# Nanobody changes against a secreted protein from leotiomyceta

Target, a secreted protein from leotiomyceta: MKVSISLIVATLATSVFADLHYTGICVDNPAKGVTVYNKQATEKACAAYKNRNRGDAQWDRCPDCTLKSDHDILFYCQTAAQHIGGDELEYYCKQNGASSSIAW

Starting nanobody, numbered sequentially: QVQLQESGGGLVQPGGSLRLSCAASGFTFSNYVMSWVRQAPGEGREWVSSISPGDGDAYYADSVKGRFTIARDNVKNTLYLLMDSLKSDDTAVYYCARSSGRIPFEFDSWGQGTQVTVSS

The two are predicted to dock like this:
């Protein structure tokens, strides 16, 4: 006959981790189409996010946020427990002099 | 098997330009962050530039901003670095690198490198 509407609605559920990330950096945009890594802002934003306590949601705290690198090539903020929210990281990047953020 | 093969290096005068290429095979190229990393004689490796999957948003080290352009061709599975206004400090072996699937700034595959020499 026909497919139940309730089955379609059930597939729209998203987990609390849908927009959360393991890693992030701060960046500047000094010219159109040019994005430049900002190390100082990345360091400061990572420390600030680690001290964040805005509530009980996954993105409201990041107790395991720490600055990491692969053989000192590039430094990034990492949370193995997936606490980084994109909007939240961008807030801290901007507070520390960067233009925006990239997270993964 | 992942393979990355750089080309286009050479000797150039200060203020000159070069285009580096990196031919990629053995993986779905368009799904990965791709990077250029360089190493000058007697120094550690220095990240130069990365480009995101798909749409290819690009980001650069401060030392090369405004002079270098990273690009990708997902049809030809080729990564490029267009280098303008070259300086002696740009002399290095330039490596193409693929990011790991978990952390874009941890590199799990590397090419053999191509030498760029900027001298007057």
């Amino acid at each position: 006959m026909k497919v139940s509407i309730s089955l379609i609605v059930a597939t729209l559920a998203t987990s609390v981790f849908a927009d959360l990330h393991y890693t992030g950096i701060c960046v500047d945009n000094p010219a159109k189409g040019v994005t430049v890594y900002n190390k100082q802002a990345t360091e400061k934003a990572c420390a600030a996010y680690k001290n964040r306590n805005r509530g009980d949601a996954q993105w409201d705290r990041c107790p395991d946020c720490t600055l990491k690198s692969d053989h000192d090539i590039l430094f990034y903020c990492q949370t193995a427990a997936q606490h980084i929210g994109g909007d939240e990281l961008e807030y801290y990047c901007k507070q520390n002099g960067a233009s925006s953020s990239i997270a993964w | 098997q992942v393979q990355l093969q750089e080309s286009g290096g050479g000797l150039v005068q200060p203020g000159g330009s070069l285009r580096l290429s990196c031919a990629a095979s053995g993986f779905t190229f368009s799904n990965y962050v791709m990077s250029w990393v360089r190493q000058a004689p007697g120094e550690g490796r220095e990240w130069v530039s990365s480009i995101s999957p798909g749409d290819g948003d690009a980001y650069y080290a401060d030392s090369v901003k405004g002079r270098f352009t990273i690009a990708r061709d997902n049809v030809k599975n080729t990564l490029y670095l267009l280098m303008d206004s070259l300086k002696s400090d740009d002399t290095a072996v330039y490596y193409c690198a693929r990011s790991s699937g978990r952390i874009p700034f941890e590199f799990d595959s590397w090419g053999q490198g191509t030498q760029v020499t900027v001298s007057s």

All structures and binding outcomes here were computed, and none was checked by experiment.

## Round 1: tryptophan in place of Ile103, aspartate in place of Glu106

The starting nanobody, the first baseline, could not be placed reliably on the target, so these CDR3 residues had no assignable contacts. The pair was expected to reduce affinity. With the variant also unplaced, no structural explanation was available.

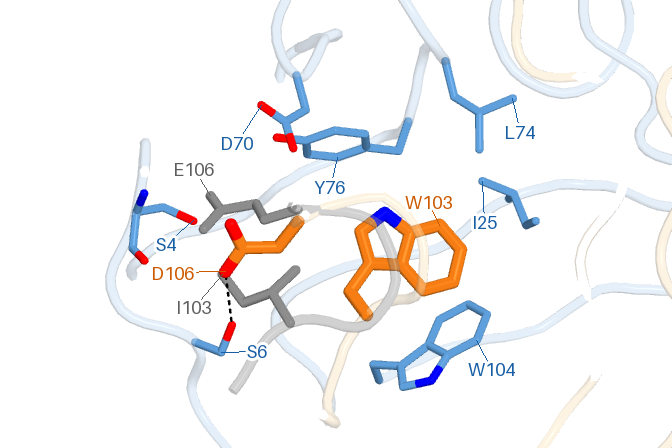
Trp103 and Asp106 near target Tyr76 and Trp104, with old side chains overlaid in gray, new ones orange and target residues blue. Dashes in these pictures mark polar contacts in a single prediction; the description keeps to bonds found in a majority of the models.

## Round 2: tyrosine in place of Phe105, isoleucine in place of Phe107

Neither CDR3 phenylalanine had a known partner. Replacing them was expected to reduce affinity. One gained a hydroxyl and the other lost its ring, but the binding mode stayed too uncertain to interpret.

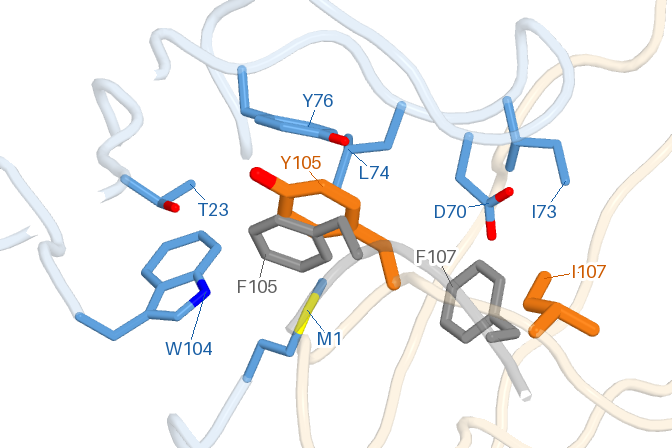
Tyr105 and Ile107 with target Thr23, Ile73, Leu74 and Tyr76.

## Round 3: tryptophan in place of Pro53, tyrosine in place of Asp57

These CDR2 residues likewise had no defined contacts. The two aromatics were expected to enhance affinity, and the variant became the baseline. The nanobody could now be placed, yet neither new ring touched the target consistently, so direct contacts did not explain the gain.

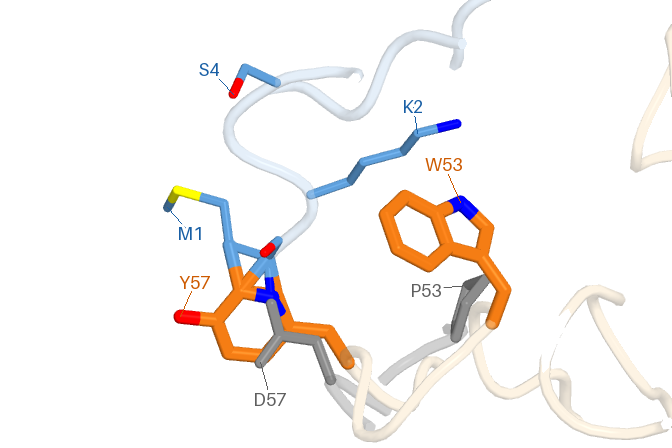
Trp53 and Tyr57 with target Met1, Lys2 and Ser4.

## Round 4: asparagine in place of Ser52, serine in place of Gly101

Ser52 in CDR2 grazed target Trp104, while Gly101 in CDR3 made no lasting contact. Together the changes were expected to enhance affinity greatly, and both were kept.

Asn52 rested against target Trp104, and Ser101 stayed unengaged. Binder Phe105 gained target Gly24, while binder Arg102 left target Tyr22. The longer amide may have reached the indole better, or serine may have restrained CDR3, but neither was tested alone.

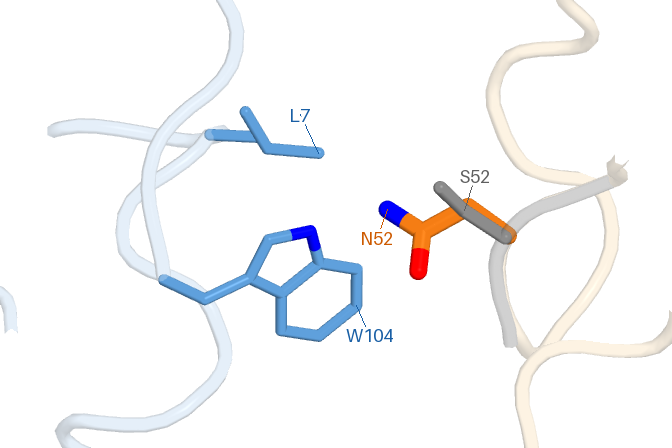
Asparagine in place of Ser52, with target Leu7 and Trp104.

## Round 5: arginine in place of Tyr59, valine in place of Pro104

Tyr59 in CDR2 lay against target Ile25, Thr35 and Ile102, and Pro104 in CDR3 met target Trp104. A large reduction in affinity was expected. No reliable complex emerged, perhaps because a charge suited the two isoleucines poorly or because CDR3 needed proline's rigidity.

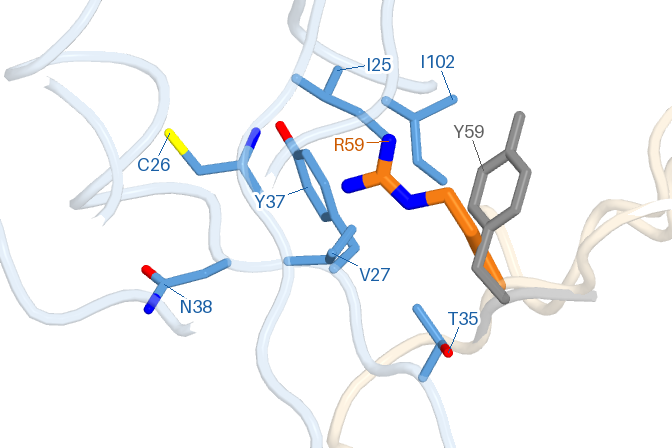
Arginine in place of Tyr59, overlaid on the baseline pose near target Ile25, Thr35 and Ile102.

## Round 6: histidine in place of Trp53, leucine in place of Pro104

Both old residues touched target Trp104, and Trp53 also reached target Ile5. This combination was expected to reduce affinity.

His53 had no stable partner, and Leu104 only brushed target Thr23 and Tyr76. Binder Asn52 and Tyr57 gained hydrogen bonds to target Trp104 and Thr35, respectively, but CDR3 lost packing against target Gly24 and Tyr76, which may have mattered more.

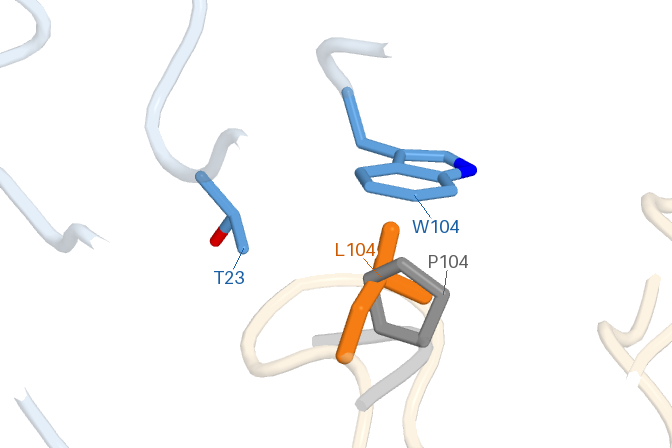
Leucine in place of Pro104, with target Thr23 and Trp104.

## Round 7: arginine in place of Tyr59, histidine in place of Phe105

Tyr59 covered target Ile25, Thr35 and Ile102, while Phe105 nestled among target Thr23, Gly24, Ile25, Leu74, Tyr76 and Trp104. The changes were expected to reduce affinity sharply. The binding mode became uncertain, plausibly because both put more polar groups against largely hydrophobic surfaces.

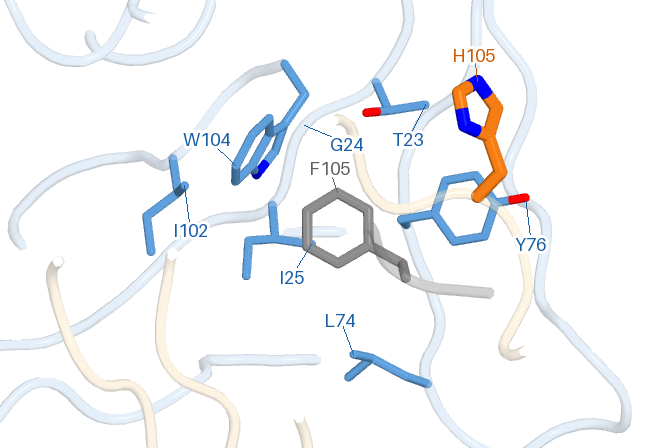
Histidine in place of Phe105, overlaid on the baseline pose near target Ile25, Leu74 and Tyr76.

## Round 8: valine in place of Asn52, serine in place of Tyr57

Asn52 leaned on target Trp104, whereas Tyr57 had no consistent contact. Expected affinity fell steeply, and the variant could not be placed. Branched valine may have fitted CDR2 badly, though an indirect role for the tyrosine remained possible.

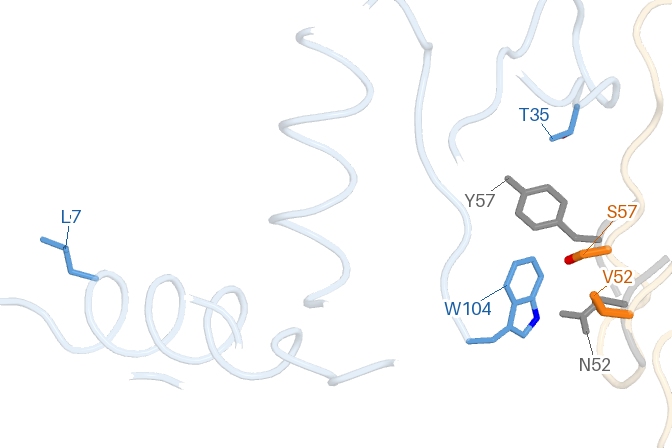
Val52 and Ser57 with target Leu7, Thr35 and Trp104.

## Round 9: tyrosine in place of Val33

Val33 in CDR1 had no regular partner on the target. Enlarging it was expected to reduce affinity. Tyr33 reached target Trp104 and binder Tyr57 hydrogen-bonded to target Thr35, but binder Phe105 lost touch with that tryptophan. The extra bulk may have shifted the fit, although the contacts gave no clear cause.

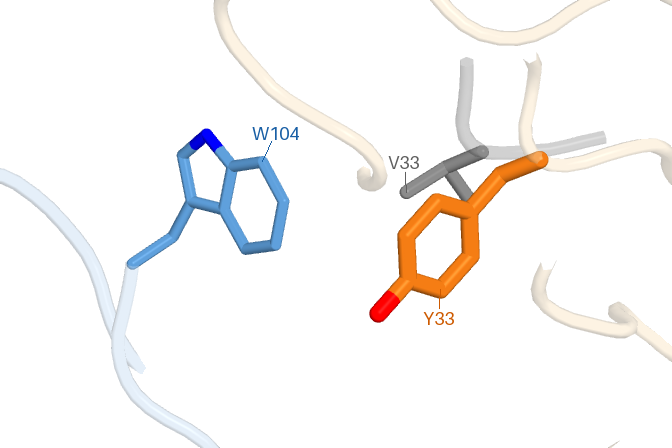
Tyrosine in place of Val33, with target Trp104.

## Round 10: tyrosine in place of Phe107

Phe107 sat against target Ile73, and its backbone hydrogen-bonded to target Asp70. The single added hydroxyl was expected to reduce affinity greatly. No dependable pose remained, suggesting that this site lacked either room or a polar partner for it.

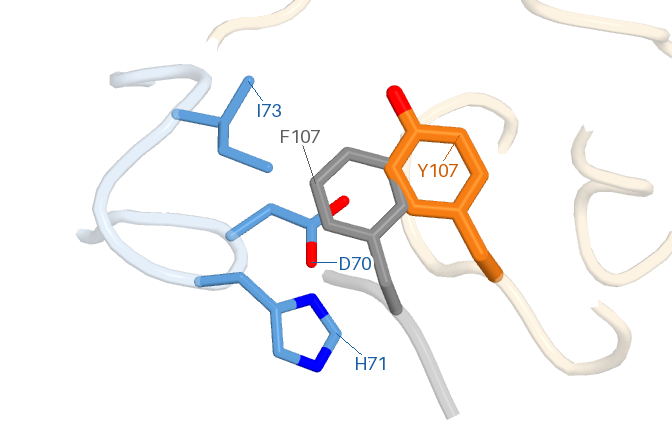
Tyrosine in place of Phe107, with target Asp70, His71 and Ile73.

## Round 11: methionine in place of Trp53, leucine in place of Tyr59

Trp53 contacted target Ile5 and Trp104, and Tyr59 contacted target Ile25, Thr35 and Ile102. Affinity was expected to stay about level, so the baseline stood.

Met53 disengaged, while Leu59 settled against target Thr35, Val36 and Tyr37. Binder Tyr57 hydrogen-bonded to target Thr35, and CDR3 lost some packing against target Thr23, Gly24 and Tyr76. The new contacts apparently offset the losses.

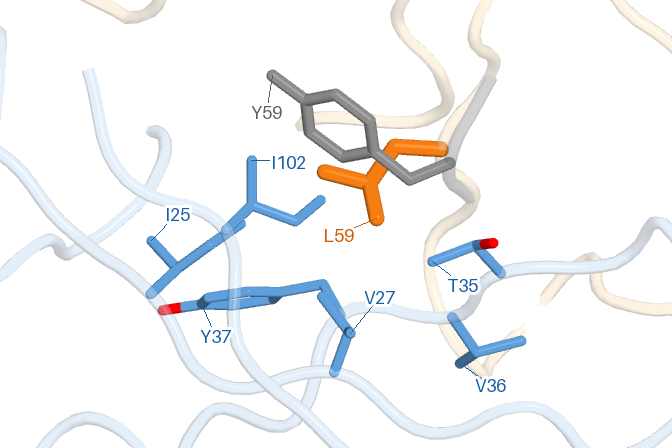
Leucine in place of Tyr59, with target Thr35, Val36 and Tyr37.

## Round 12: valine in place of Tyr57, tyrosine in place of Phe107

Tyr57 lacked a steady partner, while Phe107 engaged target Asp70 and Ile73. The pair was expected to reduce affinity severely. The complex became uncertain, as it had with Tyr107 alone, so valine's effect could not be judged.

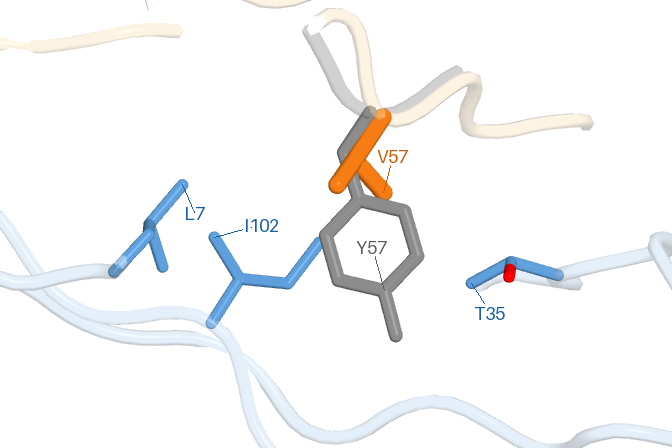
Valine in place of Tyr57, overlaid on the baseline pose near target Leu7, Thr35 and Ile102.

## Round 13: histidine in place of Tyr59, arginine in place of Phe107

Both old rings touched isoleucines: Tyr59 met target Ile25 and Ile102, and Phe107 met target Ile73. Predicted affinity dropped far below the baseline. The variant had no trustworthy placement, probably because polar or charged groups matched these nonpolar patches poorly.

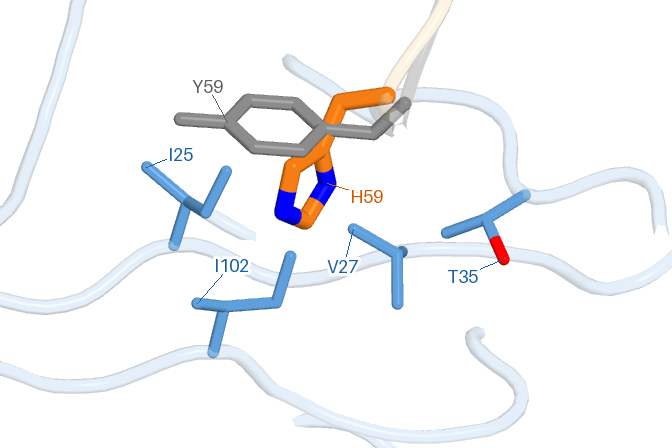
Histidine in place of Tyr59, overlaid on the baseline pose near target Ile25, Thr35 and Ile102.

## Round 14: leucine in place of Pro104

Pro104 rested on target Trp104. On its own, leucine was expected to reduce affinity. It kept that contact, and the CDR2 hydrogen bonds of round 6 returned, but binder Phe105 and Glu106 again lost packing against target Gly24 and Tyr76, respectively. Proline therefore seemed to hold its neighbours in position.

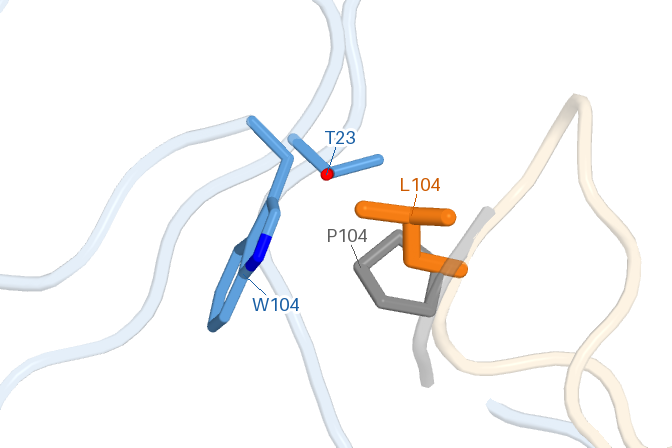
Leucine in place of Pro104, beside target Thr23 and Trp104.

## Round 15: isoleucine in place of Phe105, aspartate in place of Glu106

Phe105 spanned the patch around target Ile25 and Leu74. Glu106 touched target Asp70 and Tyr76, hydrogen-bonding to the latter. The smaller pair was expected to reduce affinity substantially.

Ile105 retained only target Thr23 and Tyr76, and Asp106 sat close to the like charge of target Asp70. Lost packing and repulsion probably outweighed a new hydrogen bond from binder Tyr57 to target Thr35.

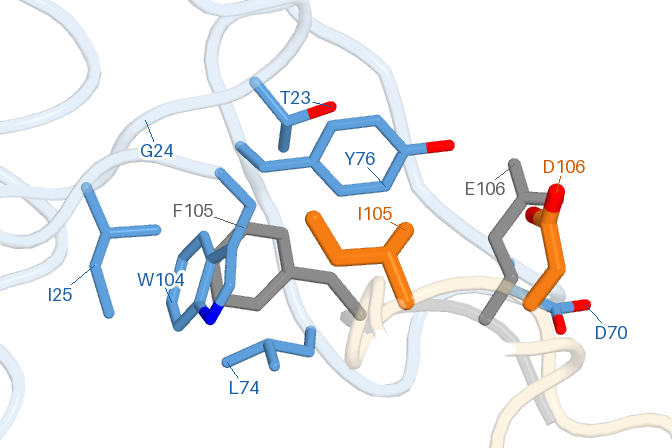
Ile105 and Asp106 with target Thr23, Asp70, Leu74 and Tyr76.

## Round 16: threonine in place of Ile103

Ile103 lay against target Thr23 and Tyr76. Threonine was expected to enhance affinity and entered the baseline. It still touched target Thr23 and now hydrogen-bonded to it. Pairing the two threonines likely repaid the lost contact with target Tyr76, as well as that between binder Phe105 and target Trp104.

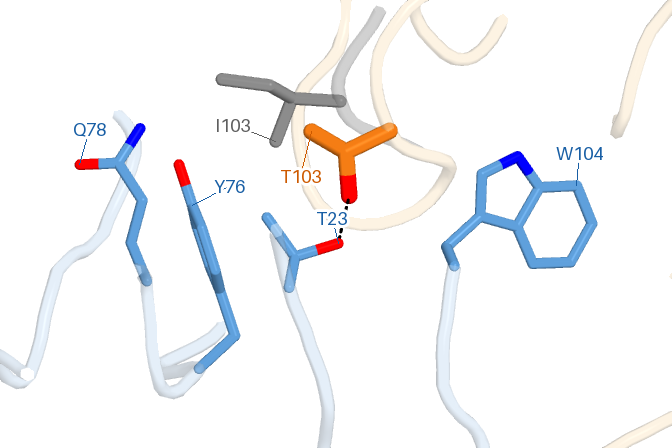
Threonine in place of Ile103, with target Thr23 and Tyr76.

## Round 17: leucine in place of Asn52, phenylalanine in place of Glu106

Asn52 now only skimmed target Trp104, while Glu106 still engaged target Asp70 and Tyr76. These hydrophobic replacements were expected to reduce affinity greatly.

Leu52 met target Val3, and Phe106 touched target Tyr76 without a hydrogen bond. CDR3 gained packing against target Leu74 and Trp104, but binder Thr103 lost its bond to target Thr23. Added nonpolar contact apparently could not replace the polar pairings.

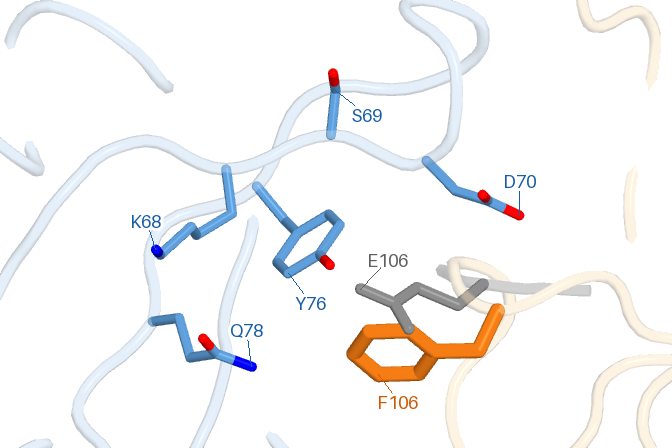
Phenylalanine in place of Glu106, with target Lys68, Asp70 and Tyr76.

## Round 18: glycine in place of Arg102, glutamate in place of Asp108

In CDR3, Arg102 brushed target Trp104 and Asp108 had no lasting contact. Little difference in affinity was expected, and neither change was kept. The contacts stayed much the same, consistent with both side chains being peripheral.

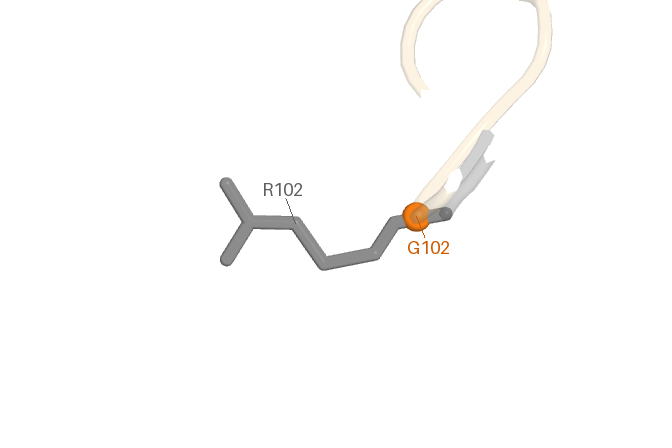
Glycine in place of Arg102, with no target residue near enough to draw.

## Round 19: leucine in place of both Arg102 and Phe105

Arg102 grazed target Trp104, while Phe105 contacted target Thr23, Gly24, Ile25, Leu74 and Tyr76. The two leucines were expected to reduce affinity sharply, and no reliable pose remained. Since position 102 had tolerated glycine, losing the ring was the likelier cause, though it was not isolated.

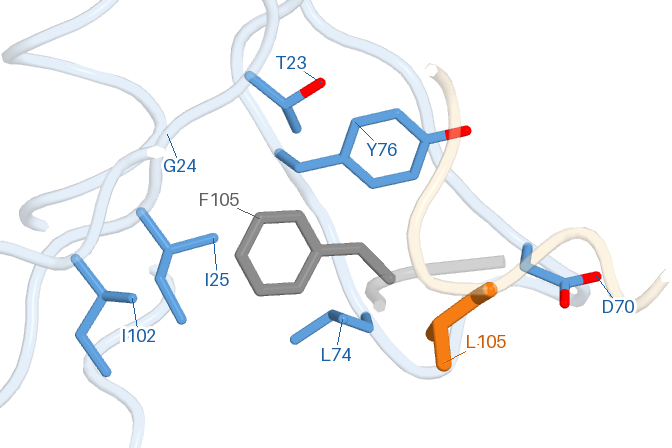
Leucine in place of Phe105, with target Ile25, Leu74 and Tyr76.

## The design with Asn52, Trp53, Tyr57, Ser101 and Thr103

The best design combined rounds 3, 4 and 16. It had a confidently modelled interface and was expected to bind far better than the start.

Final sequence: QVQLQESGGGLVQPGGSLRLSCAASGFTFSNYVMSWVRQAPGEGREWVSSINWGDGYAYYADSVKGRFTIARDNVKNTLYLLMDSLKSDDTAVYYCARSSSRTPFEFDSWGQGTQVTVSS

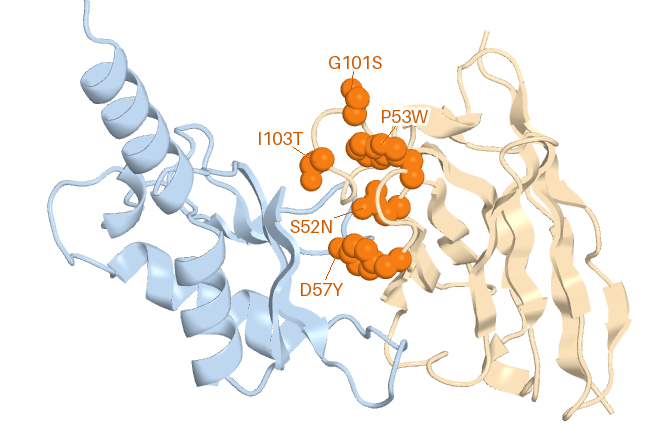
The final complex, with the target pale blue, the binder pale orange and changed side chains as orange spheres.

The predictions favored a CDR3 with a hydrophobic core and well-placed hydrogen bonds. Phe105 covered the patch around target Ile25 and Leu74, Phe107 met target Ile73, and rigid Pro104 rested on target Trp104. Small, polar Thr103 paired with target Thr23, and the longer Glu106 with target Tyr76.

Outside CDR3, they favored compact Val33, asparagine at binder position 52, and hydrophobic surface at 59, where tyrosine served and leucine was tolerated alongside Met53. The untested framework also contributed: binder Val37, Arg45, Trp47 and Trp110 surrounded target Ile73, and binder Tyr60 formed backbone hydrogen bonds with target Thr35 and Tyr37.

The clearest things to avoid in the binder, each tested alone, were tyrosine at 107 or 33 and leucine at 104. Paired changes also argued against replacing Phe105 or Glu106, against arginine or histidine at 59, and against aliphatic residues at 52.